This site on a bacterial SCP2 domain-containing protein mixes lysines and aspartates with nonpolar side chains, spread over helices and loops. An antibody Fv must cover the greasy parts without burying charges that have no partner.

Target: MSVFKDTNNLYEILGGFWKELNGRPEFSNSLKEAGVQIKFEISDPSAIIWVGPDGVEFGEQGLKADVTMMLAGDVCHAFWMKDLSLPVALAKRKIKSKGNIAKIMKLLPVLKPAYELYPLYMKERGIC

Starting design: VH: EVQLVESGGGLVQPGGSLRLSCAASGFTFDDYAMHWVRQAPGKGLEWVGWINPSDDDTDYADSVKGRFTISADTSKNTAYLQMNSLRAEDTAVYYCARKRRAMDYWGQGTLVTVSS VL: DIQMTQSPSSLSASVGDRVTITCRASQDIMDFLAWYQQKPGKAPKLLIYSASTLQSGVPSRFSGSGSGTDFTLTISSLQPEDFATYYCQQTYDYPYTFGQGTKVEIK

Predicted structure:
């Protein structure tokens, strides 16, 4: 059964999650300092998430991506739950990339608070 | 309540074949990757391979590639390890384990002895 | 393949001692690191996942730390039931390799 029912459900759940992270000055400052703009193109359901120096945005925004990552909604969930590492996801073609993938490696340490918070956030919502 | 039970171990001659089973209960089988890990007598743990039961995706350690095949039957909540062209160095206790972030439940293991 | 090197290979300790075991990865694995305890004749038991997260039901005297390449398992006050062999495992990229193990024995 898919974790996210539809695009609105995905944005409702993840909107609350990323809003909580963006309220943390340490996270928002680190994201600005990293200076990398990543676009996540999600399928099943369709969604777009931007992570970059000016924070997190949803949907079409007219932003320029340094890297685009393409993945299914359930793969996105598995990734943030740490059920699926980036090297394995790329090797198994669960995540496809376009652009300079080396820049995502620069951003991953900055996203550590997201990895720590996401499983707890989803557990509170009854999504294990 | 989570339970994994391996079976099918035994004595086999070099070049022979053996099929191990891992029967799972107490959880939703398709939610976890199923892994095989082996331990030679008096030695450490060695990862053998895995299967994702939801899409039958697999991967294997180089030491067993081409000789071992992992499969799953979701209707029976069971994973299998088919071992062909067995060698003496395959002698070990074989464990199955379920994994999301780590292997949180393991079976008790089944012994495979490859000897002339 | 990512090599996992544990140190020490064995140690002797008394009940009540603080025990530290280290694990080094041959490349950056972020925090995709697990620790297991294994007693003779038994299957491994998960203690720590994601480098520092305690598995449910594991006593709080166990803790994990580290990120990147260097990781530590600490037992703050060794108990009689903690004499066992401990393994680290990276879960970053297959093959999902284990360290060689650290045997903790009664002094």
């Amino acid at each position: 059964m898919s974790v996210f029912k539809d695009t609105n459900n995905l944005y409702e759940i993840l909107g609350g999650f990323w809003k909580e992270l963006n309220g943390r000055p340490e996270f928002s400052n680190s994201l600005k300092e990293a200076g990398v703009q990543i676009k996540f193109e999600i399928s099943d359901p369709s969604a777009i998430i931007w992570v970059g120096p000016d924070g997190v945005e949803f949907g079409e925004q007219g932003l320029k991506a340094d890297v685009t990552m393409m993945l299914a909604g359930d793969v996105c969930h598995a990734f943030w739950m740490k059920d699926l590492s980036l090297p394995v996801a790329l090797a198994k073609r669960k995540i496809k990339s376009k652009g300079n993938i080396a820049k995502i490696m620069k951003l991953l340490p900055v996203l550590k608070p997201a990895y720590e918070l996401y499983p707890l956030y989803m557990k509170e919502r009854g999504i294990c | 309540e989570v339970q994994l039970v391996e079976s099918g171990g035994g004595l086999v001659q070099p070049g022979g074949s053996l099929r191990l089973s891992c029967a799972a209960s107490g959880f939703t089988f398709d939610d976890y990757a199923m892994h095989w890990v082996r331990q030679a007598p008096g030695k450490g743990l060695e990862w053998v391979g895995w299967i994702n039961p939801s899409d039958d995706d697999t991967d294997y350690a180089d030491s067993v590639k081409g000789r071992f095949t992992i499969s799953a039957d979701t209707s029976k909540n069971t994973a299998y390890l088919q071992m062909n062209s067995l060698r003496a160095e395959d002698t070990a206790v074989y464990y199955c384990a379920r994994k999301r972030r780590a292997m949180d439940y393991w079976g008790q293991g089944t012994l495979v002895t490859v000897s002339s | 393949d990512i090599q996992m090197t544990q140190s020490p290979s064995s140690l002797s300790a008394s009940v009540g001692d603080r025990v530290t075991i280290t694990c080094r990865a041959s490349q950056d694995i972020m925090d995709f690191l697990a620790w297991y305890q294994q007693k003779p004749g038994k299957a491994p038991k998960l203690l720590i996942y994601s480098a520092s997260t305690l598995q449910s039901g594991v006593p709080s005297r166990f803790s994990g730390s580290g990120s990147g390449t260097d990781f530590t398992l600490t037992i703050s006050s060794l108990q009689p039931e903690d004499f066992a062999t401990y393994y680290c495992q990276q879960t970053y990229d297959y093959p999902y390799t284990f360290g060689q193990g650290t045997k903790v024995e009664i002094k």

All structures and outcomes here are a model's predictions, plausible but untested by experiment. Binder residues are marked VH or VL, unmarked residues belong to the target, and numbering is sequential along each chain.

## Mutant 1

Problem. VL Asp93 lies against the target's Pro87. What does VL Asp93 to Tyr do?

Solution. The modelled interaction gets much stronger, and this becomes the running best. The tyrosine covers Pro87, Val88 and Ala91, a nonpolar patch that probably suits a broad ring better than a carboxylate. Elsewhere, VH Arg101 gains contact with Asp83, while VL Tyr96 loses its packing on Val88.

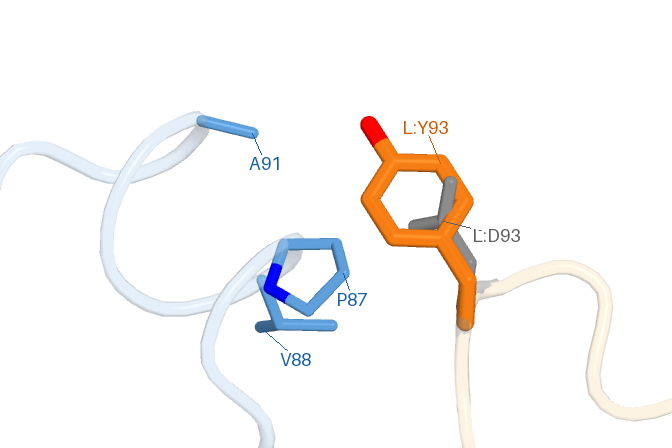
VL Asp93 to Tyr beside Pro87, Val88 and Ala91, with the old side chain gray, the new one orange and target residues blue. The close-ups each come from a single predicted structure, whose polar contacts are dashed; the text counts only contacts that most of the models share.

## Mutant 2

Problem. VH Asp31 has no steady contact, VH Asp55 forms a salt bridge with Lys94, and VH Arg101 lies along Met81, Lys82 and Asp83, pairing with the last. What follows from VH Asp31 to Val, VH Asp55 to Ile and VH Arg101 to Pro?

Solution. The set is predicted to be helpful and is carried forward. In a shifted pose, VH Ile55 packs on Val75 and Leu84 and makes a backbone hydrogen bond with Lys94. VH Pro101 rests on Lys82, and VH Val31 grazes His77 and Cys128. VH Asp30, VH Tyr32 and VH Lys99 also gain contacts. Nonpolar burial may outweigh the lost salt bridges, but no mutation can be credited individually.

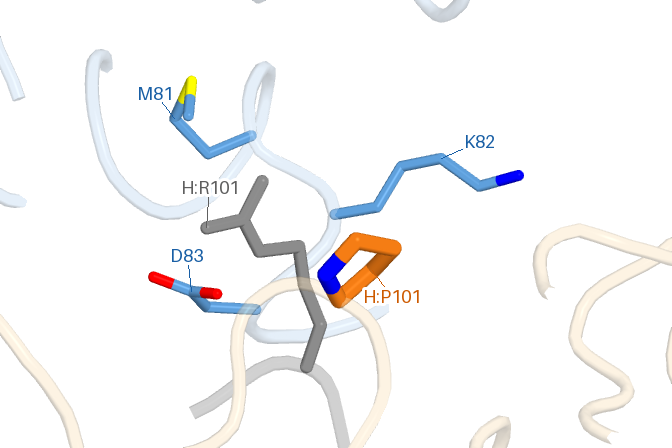
VH Arg101 to Pro beside Met81, Lys82 and Asp83.

## Mutant 3

Problem. VH Lys99 hydrogen-bonds to the Asp83 backbone, and VH Pro101 touches Lys82. VH Arg100 packs on Met81, pairs with Asp83 and bonds to the Cys128 backbone. How do VH Lys99 to Tyr, VH Arg100 to Lys and VH Pro101 to Gln fare?

Solution. The modelled interaction becomes much weaker, so the running best stays. The pose moves, and although VH Tyr99 and VH Gln101 contact Asp83, VH Lys100 only brushes the arginine's partners. Positive charge alone may not replace a guanidinium group's reach and hydrogen bonding.

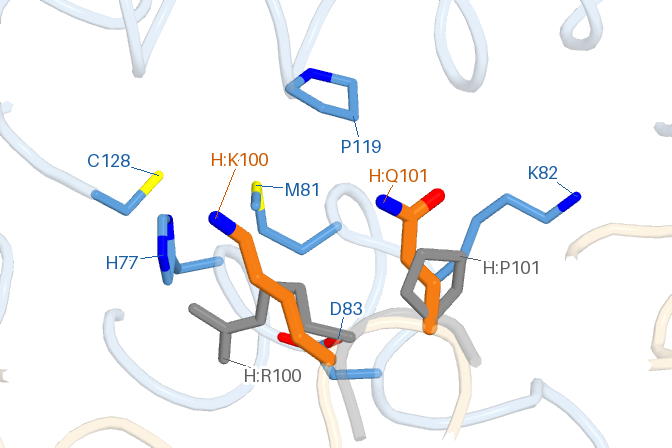
VH Arg100 to Lys and VH Pro101 to Gln near His77, Met81, Lys82, Asp83, Pro119 and Cys128.

## Mutant 4

Problem. VH Asp56 makes a backbone hydrogen bond with Lys94, VL Asp31 pairs with Lys82, and VL Phe32 packs on Lys82 and Ser85. What comes of VH Asp56 to Tyr, VL Asp31 to Gly and VL Phe32 to Leu?

Solution. These are predicted to be very harmful and are dropped. The model cannot place the binder reliably, perhaps because Lys82 loses both a countercharge and an aromatic cover.

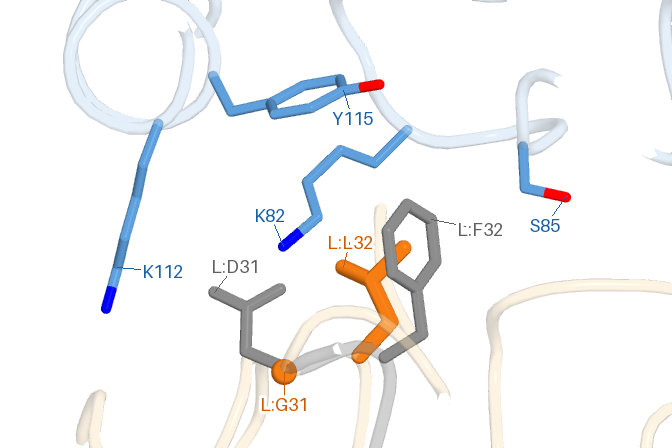
VL Phe32 to Leu and VL Asp31 to Gly, overlaid on the earlier pose near Lys82, Ser85, Lys112 and Tyr115.

## Mutant 5

Problem. VH Tyr32 touches Cys128, VH Asp59 pairs with Lys92, and VH Arg100 engages Met81, Asp83 and Cys128. What happens with VH Tyr32 to Glu, VH Asp59 to Tyr and VH Arg100 to Ala?

Solution. A far weaker modelled interaction rules this mutant out. The binder shifts, leaving VH Glu32 without a steady partner, VH Tyr59 scarcely reaching Lys92 and VH Ala100 against Asp83. The lost salt bridges are a likely cost.

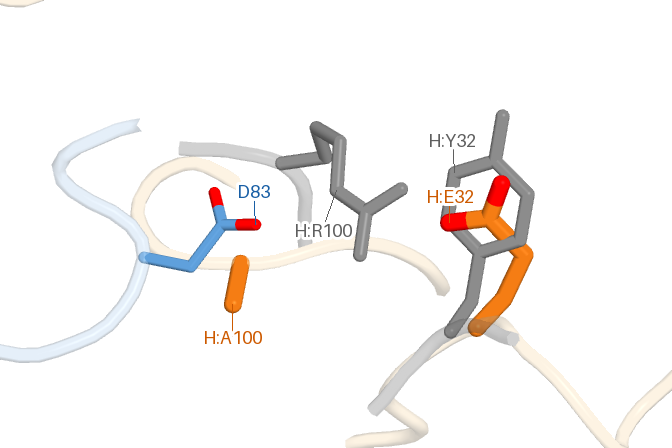
VH Arg100 to Ala and VH Tyr32 to Glu, with Asp83 drawn and the old binder overlaid on the new pose.

## Mutant 6

Problem. VH Trp50 skims Val88 and Lys92, VL Tyr93 covers Pro87, Val88 and Ala91, and VL Tyr96 skims Asp83 and Val88. What is the effect of VH Trp50 to Tyr, VL Tyr93 to Phe and VL Tyr96 to Arg?

Solution. The prediction is severe harm, with no dependable pose, and none is kept. Arginine may sit poorly near Val88, though the contacts do not identify the cause.

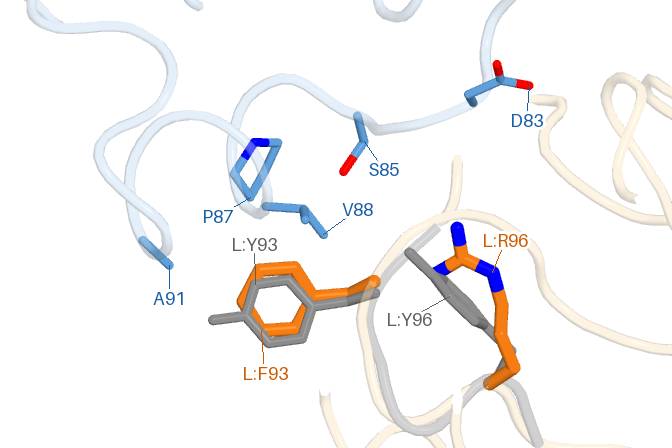
VL Tyr93 to Phe and VL Tyr96 to Arg, overlaid on the earlier pose near Asp83, Ser85, Pro87, Val88 and Ala91.

## Mutant 7

Problem. VH Tyr32 contacts Cys128. VL Tyr92 packs on Ser85 and Pro87, with a backbone hydrogen bond to the serine, and VL Tyr94 packs on Val88 and Lys92. How does the design respond to VH Tyr32 to Asp, VL Tyr92 to Leu and VL Tyr94 to Asn?

Solution. The modelled interaction weakens sharply, the pose becomes uncertain, and the mutant is discarded. Smaller side chains probably cannot cover the same surface as the rings.

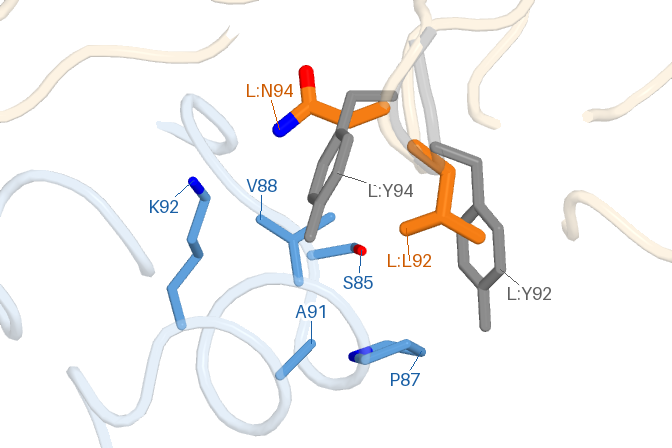
VL Tyr92 to Leu and VL Tyr94 to Asn, overlaid on the earlier pose near Ser85, Pro87, Val88, Ala91 and Lys92.

## Mutant 8

Problem. VH Asp30 hydrogen-bonds to the Met1 backbone, VH Ser54 hardly reaches Asp74, and VH Thr58 makes a backbone hydrogen bond with Lys92. What do VH Asp30 to Glu, VH Ser54 to His and VH Thr58 to Asn bring?

Solution. The modelled interaction gets stronger, giving a new running best. VH His54 packs on Asp74 and hydrogen-bonds to both it and the Met1 backbone. VH Glu30 rests on Met1, and VH Asn58 keeps the Lys92 bond. VH Ile55 also reaches Asp74, and VL Asp31 pairs with Lys112. The imidazole may bridge a gap too wide for serine, though its contribution is not isolated.

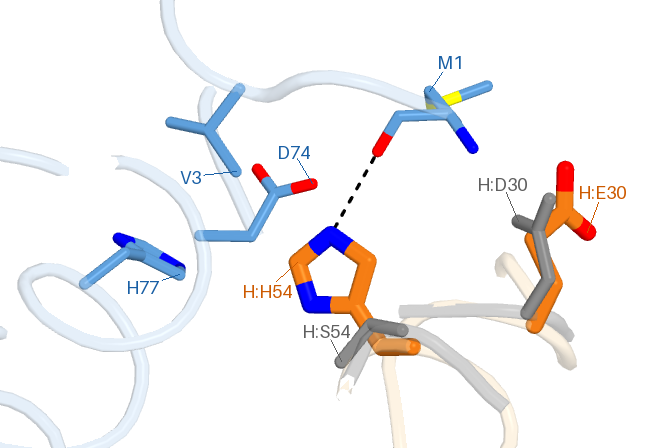
VH Ser54 to His and VH Asp30 to Glu near Met1, Val3, Asp74 and His77.

## Mutant 9

Problem. VH Tyr32 lies on Cys128, VH Asp56 has its backbone bond with Lys94, and VL Ser50 hydrogen-bonds to Lys82. What results from VH Tyr32 to Leu, VH Asp56 to His and VL Ser50 to Ala?

Solution. Predicted to be strongly harmful, the combination yields no trustworthy pose and is set aside. Removing a hydroxyl and a negative charge near target lysines may contribute.

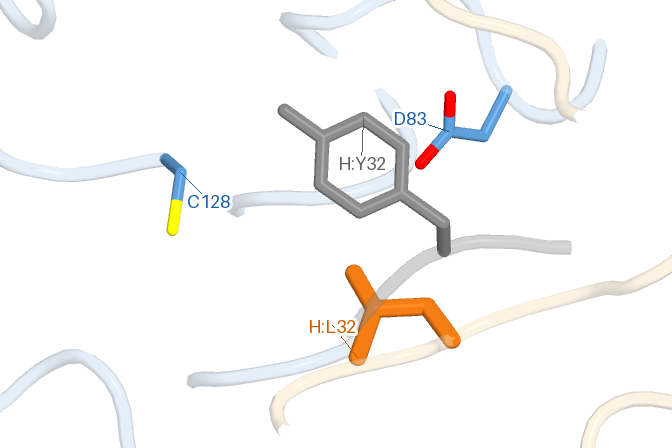
VH Tyr32 to Leu, overlaid on the earlier pose near Asp83 and Cys128.

## Mutant 10

Problem. VH Asp57 packs on Lys92 and Lys94, forming a salt bridge with Lys92. What does VH Asp57 to Tyr do?

Solution. This mutation alone makes the modelled interaction far weaker and is rejected. No reliable pose emerges. A compact carboxylate probably suits these lysines better than a bulky neutral ring.

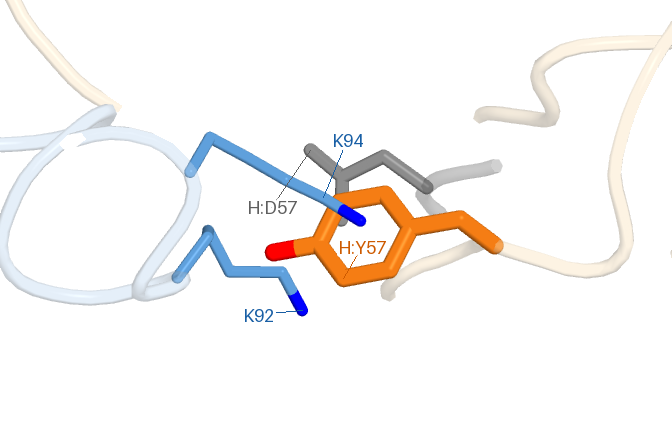
VH Asp57 to Tyr, overlaid on the earlier pose near Lys92 and Lys94.

## Mutant 11

Problem. VH Tyr32 touches Cys128, VH Pro101 touches Lys82, and VL Phe32 covers Lys82 and Ser85. How do VH Tyr32 to Met, VH Pro101 to Thr and VL Phe32 to Leu turn out?

Solution. The running best stands, as the predicted harm is large and the binder's placement uncertain. Losing aromatic surface and proline's rigidity could loosen the fit, particularly around Lys82.

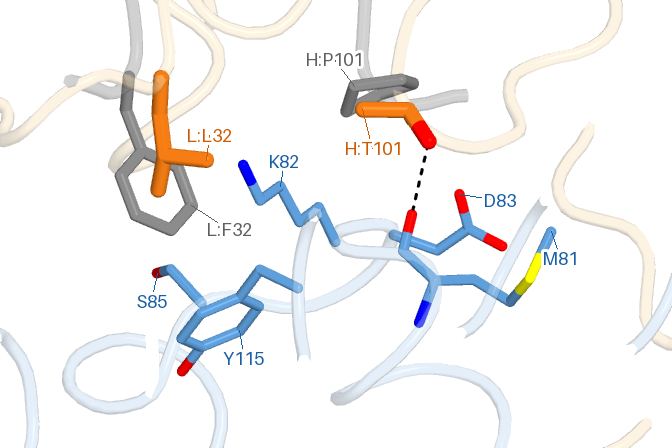
VH Pro101 to Thr and VL Phe32 to Leu near Met81, Lys82, Asp83, Ser85 and Tyr115.

## Mutant 12

Problem. VH Asp57 and VH Asp59 both pair with Lys92, while VL Tyr92 lies over Ser85 and Pro87. What follows from VH Asp57 to Leu, VH Asp59 to Phe and VL Tyr92 to His?

Solution. The modelled interaction gets weaker, and the mutant is not kept. VH Leu57 packs on Lys92 and Lys94, and VH Phe59 on Val88 and Lys92. VL His92 retains Pro87 and the backbone bond but stops packing on Ser85. VH Asn58 also loses its bond with Lys92. The added packing apparently fails to repay that lysine's lost polar partners.

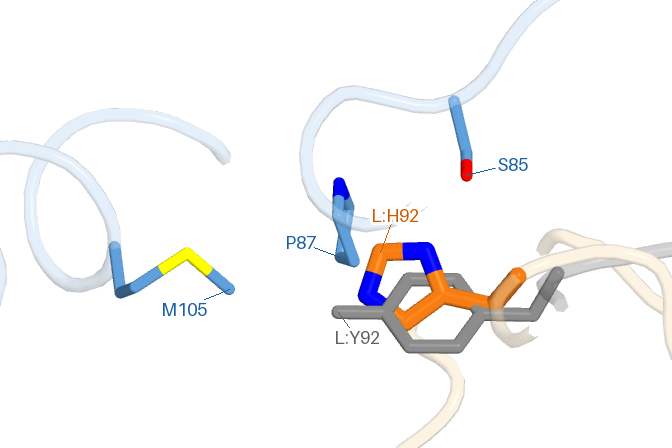
VL Tyr92 to His near Ser85, Pro87 and Met105.

## Mutant 13

Problem. VH Asp56 bonds with Lys94, VH Arg100 engages Met81 and Asp83, and VL Tyr93 covers the patch around Val88. What comes of VH Asp56 to Ala, VH Arg100 to Pro and VL Tyr93 to Arg?

Solution. They are predicted to be highly harmful and are abandoned, with no credible pose found. Plausibly, Asp83 loses its countercharge while the nonpolar patch receives an unsuitable charge.

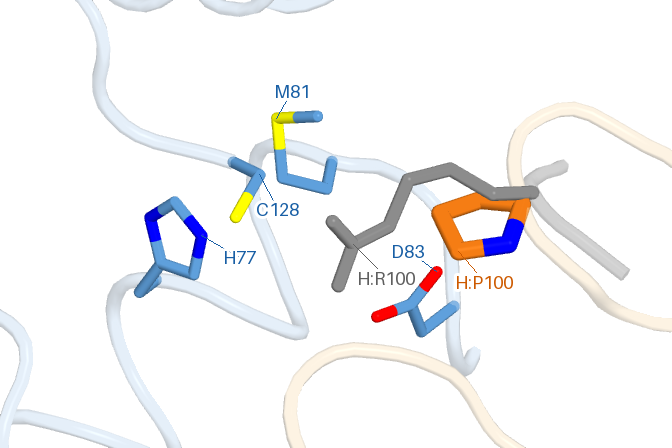
VH Arg100 to Pro, overlaid on the earlier pose near His77, Met81, Asp83 and Cys128.

## Mutant 14

Problem. VL Met30 packs on Leu108. What is the effect of VL Met30 to Val?

Solution. The modelled interaction is much weaker, so methionine stays. Valine finds no steady contact, VL Asp31 loses Lys112, and even the distant VH His54 loses its hydrogen bonds. A long, flexible side chain may be needed to reach Leu108 and steady the whole pose.

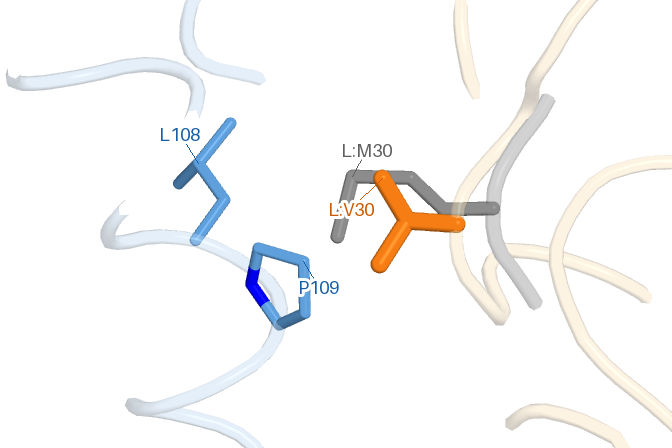
VL Met30 to Val near Leu108 and Pro109.

## Mutant 15

Problem. VH Tyr32 rests on Cys128, VH Arg100 on Met81 and Asp83, and VL Met30 on Leu108. What happens with VH Tyr32 to Val, VH Arg100 to Ile and VL Met30 to Tyr?

Solution. The set is predicted to be very harmful and goes no further. VH Ile100 packs on Met81, Pro119 and Lys123, but VH Val32 only grazes Cys128 and VL Tyr30 only grazes Met105. Fresh contacts from VH Thr28 and VH Val31 seemingly cannot offset losing the Asp83 salt bridge, the Leu108 packing and the hydrogen bonds of VH His54 and VH Asp56.

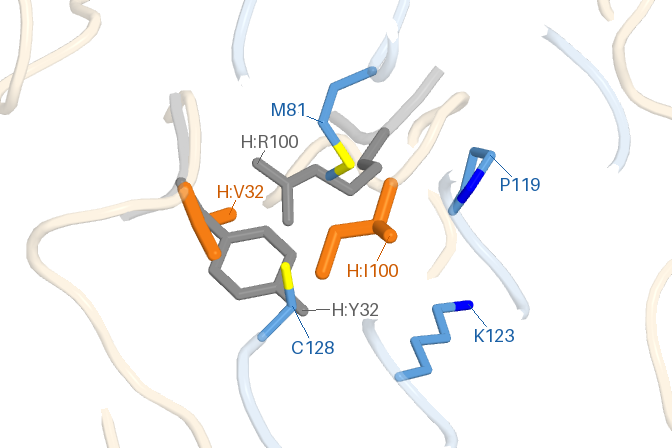
VH Arg100 to Ile and VH Tyr32 to Val near Met81, Pro119, Lys123 and Cys128, with the old binder overlaid on the new pose.

## Mutant 16

Problem. VL Tyr93 spans Pro87, Val88 and Ala91. What does VL Tyr93 to Gly do?

Solution. The modelled interaction gets weaker, and tyrosine is retained. Glycine makes only faint contact with Val88, supporting the inference that the ring contributes by covering this patch.

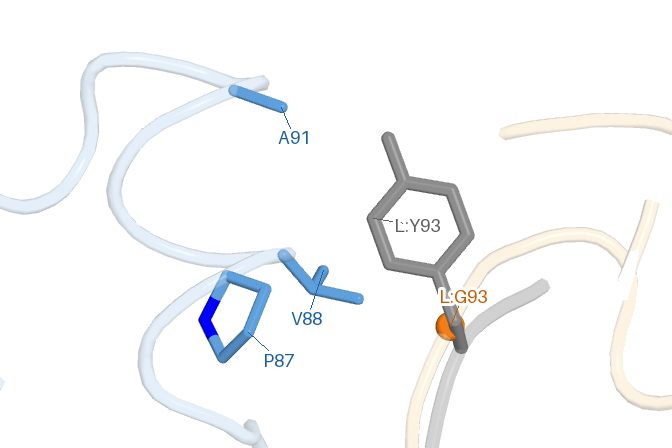
VL Tyr93 to Gly beside Pro87, Val88 and Ala91.

## What the predictions favor

The overall best is mutant 8, which includes the mutations of mutants 1 and 2. Its modelled interaction is much stronger than the starting design's, and its interface is predicted with confidence.

Final design: VH: EVQLVESGGGLVQPGGSLRLSCAASGFTFEVYAMHWVRQAPGKGLEWVGWINPHIDDNDYADSVKGRFTISADTSKNTAYLQMNSLRAEDTAVYYCARKRPAMDYWGQGTLVTVSS VL: DIQMTQSPSSLSASVGDRVTITCRASQDIMDFLAWYQQKPGKAPKLLIYSASTLQSGVPSRFSGSGSGTDFTLTISSLQPEDFATYYCQQTYYYPYTFGQGTKVEIK

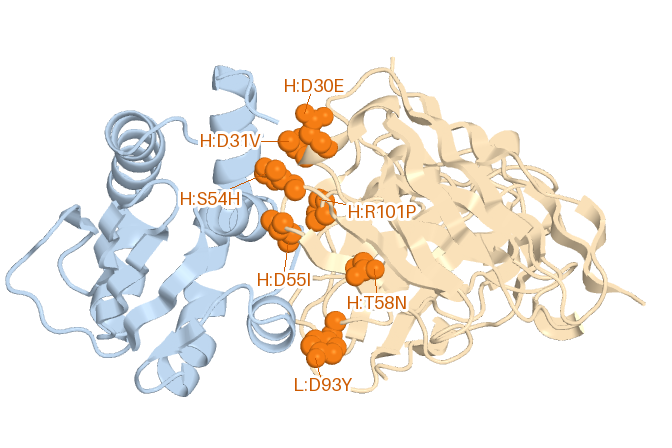
The final complex, with the target pale blue, the binder pale orange and side chains that differ from the start as orange spheres.

Single mutations give the clearest guidance. The predictions favor tyrosine at VL 93 over Pro87, Val88 and Ala91, aspartate at VH 57 beside Lys92 and Lys94, and methionine at VL 30 against Leu108.

Grouped mutations give more tentative support to nonpolar isoleucine at VH 55 against Val75 and Leu84, hydrogen-bonding histidine at VH 54 by Asp74, and arginine at VH 100 for Asp83. They also favor carboxylates at VH 59 and VL 31 facing target lysines, and aromatic rings at VH 32, VL 32, VL 92 and VL 94.

The modelled interface tends to suffer when rings shrink, when charge faces the Val88 patch, or when Lys92 and Asp83 lose their countercharges. Salt bridges at VH 55 and VH 101, however, disappear in a helpful mutant, so the predictions favor judging each charge by its surroundings.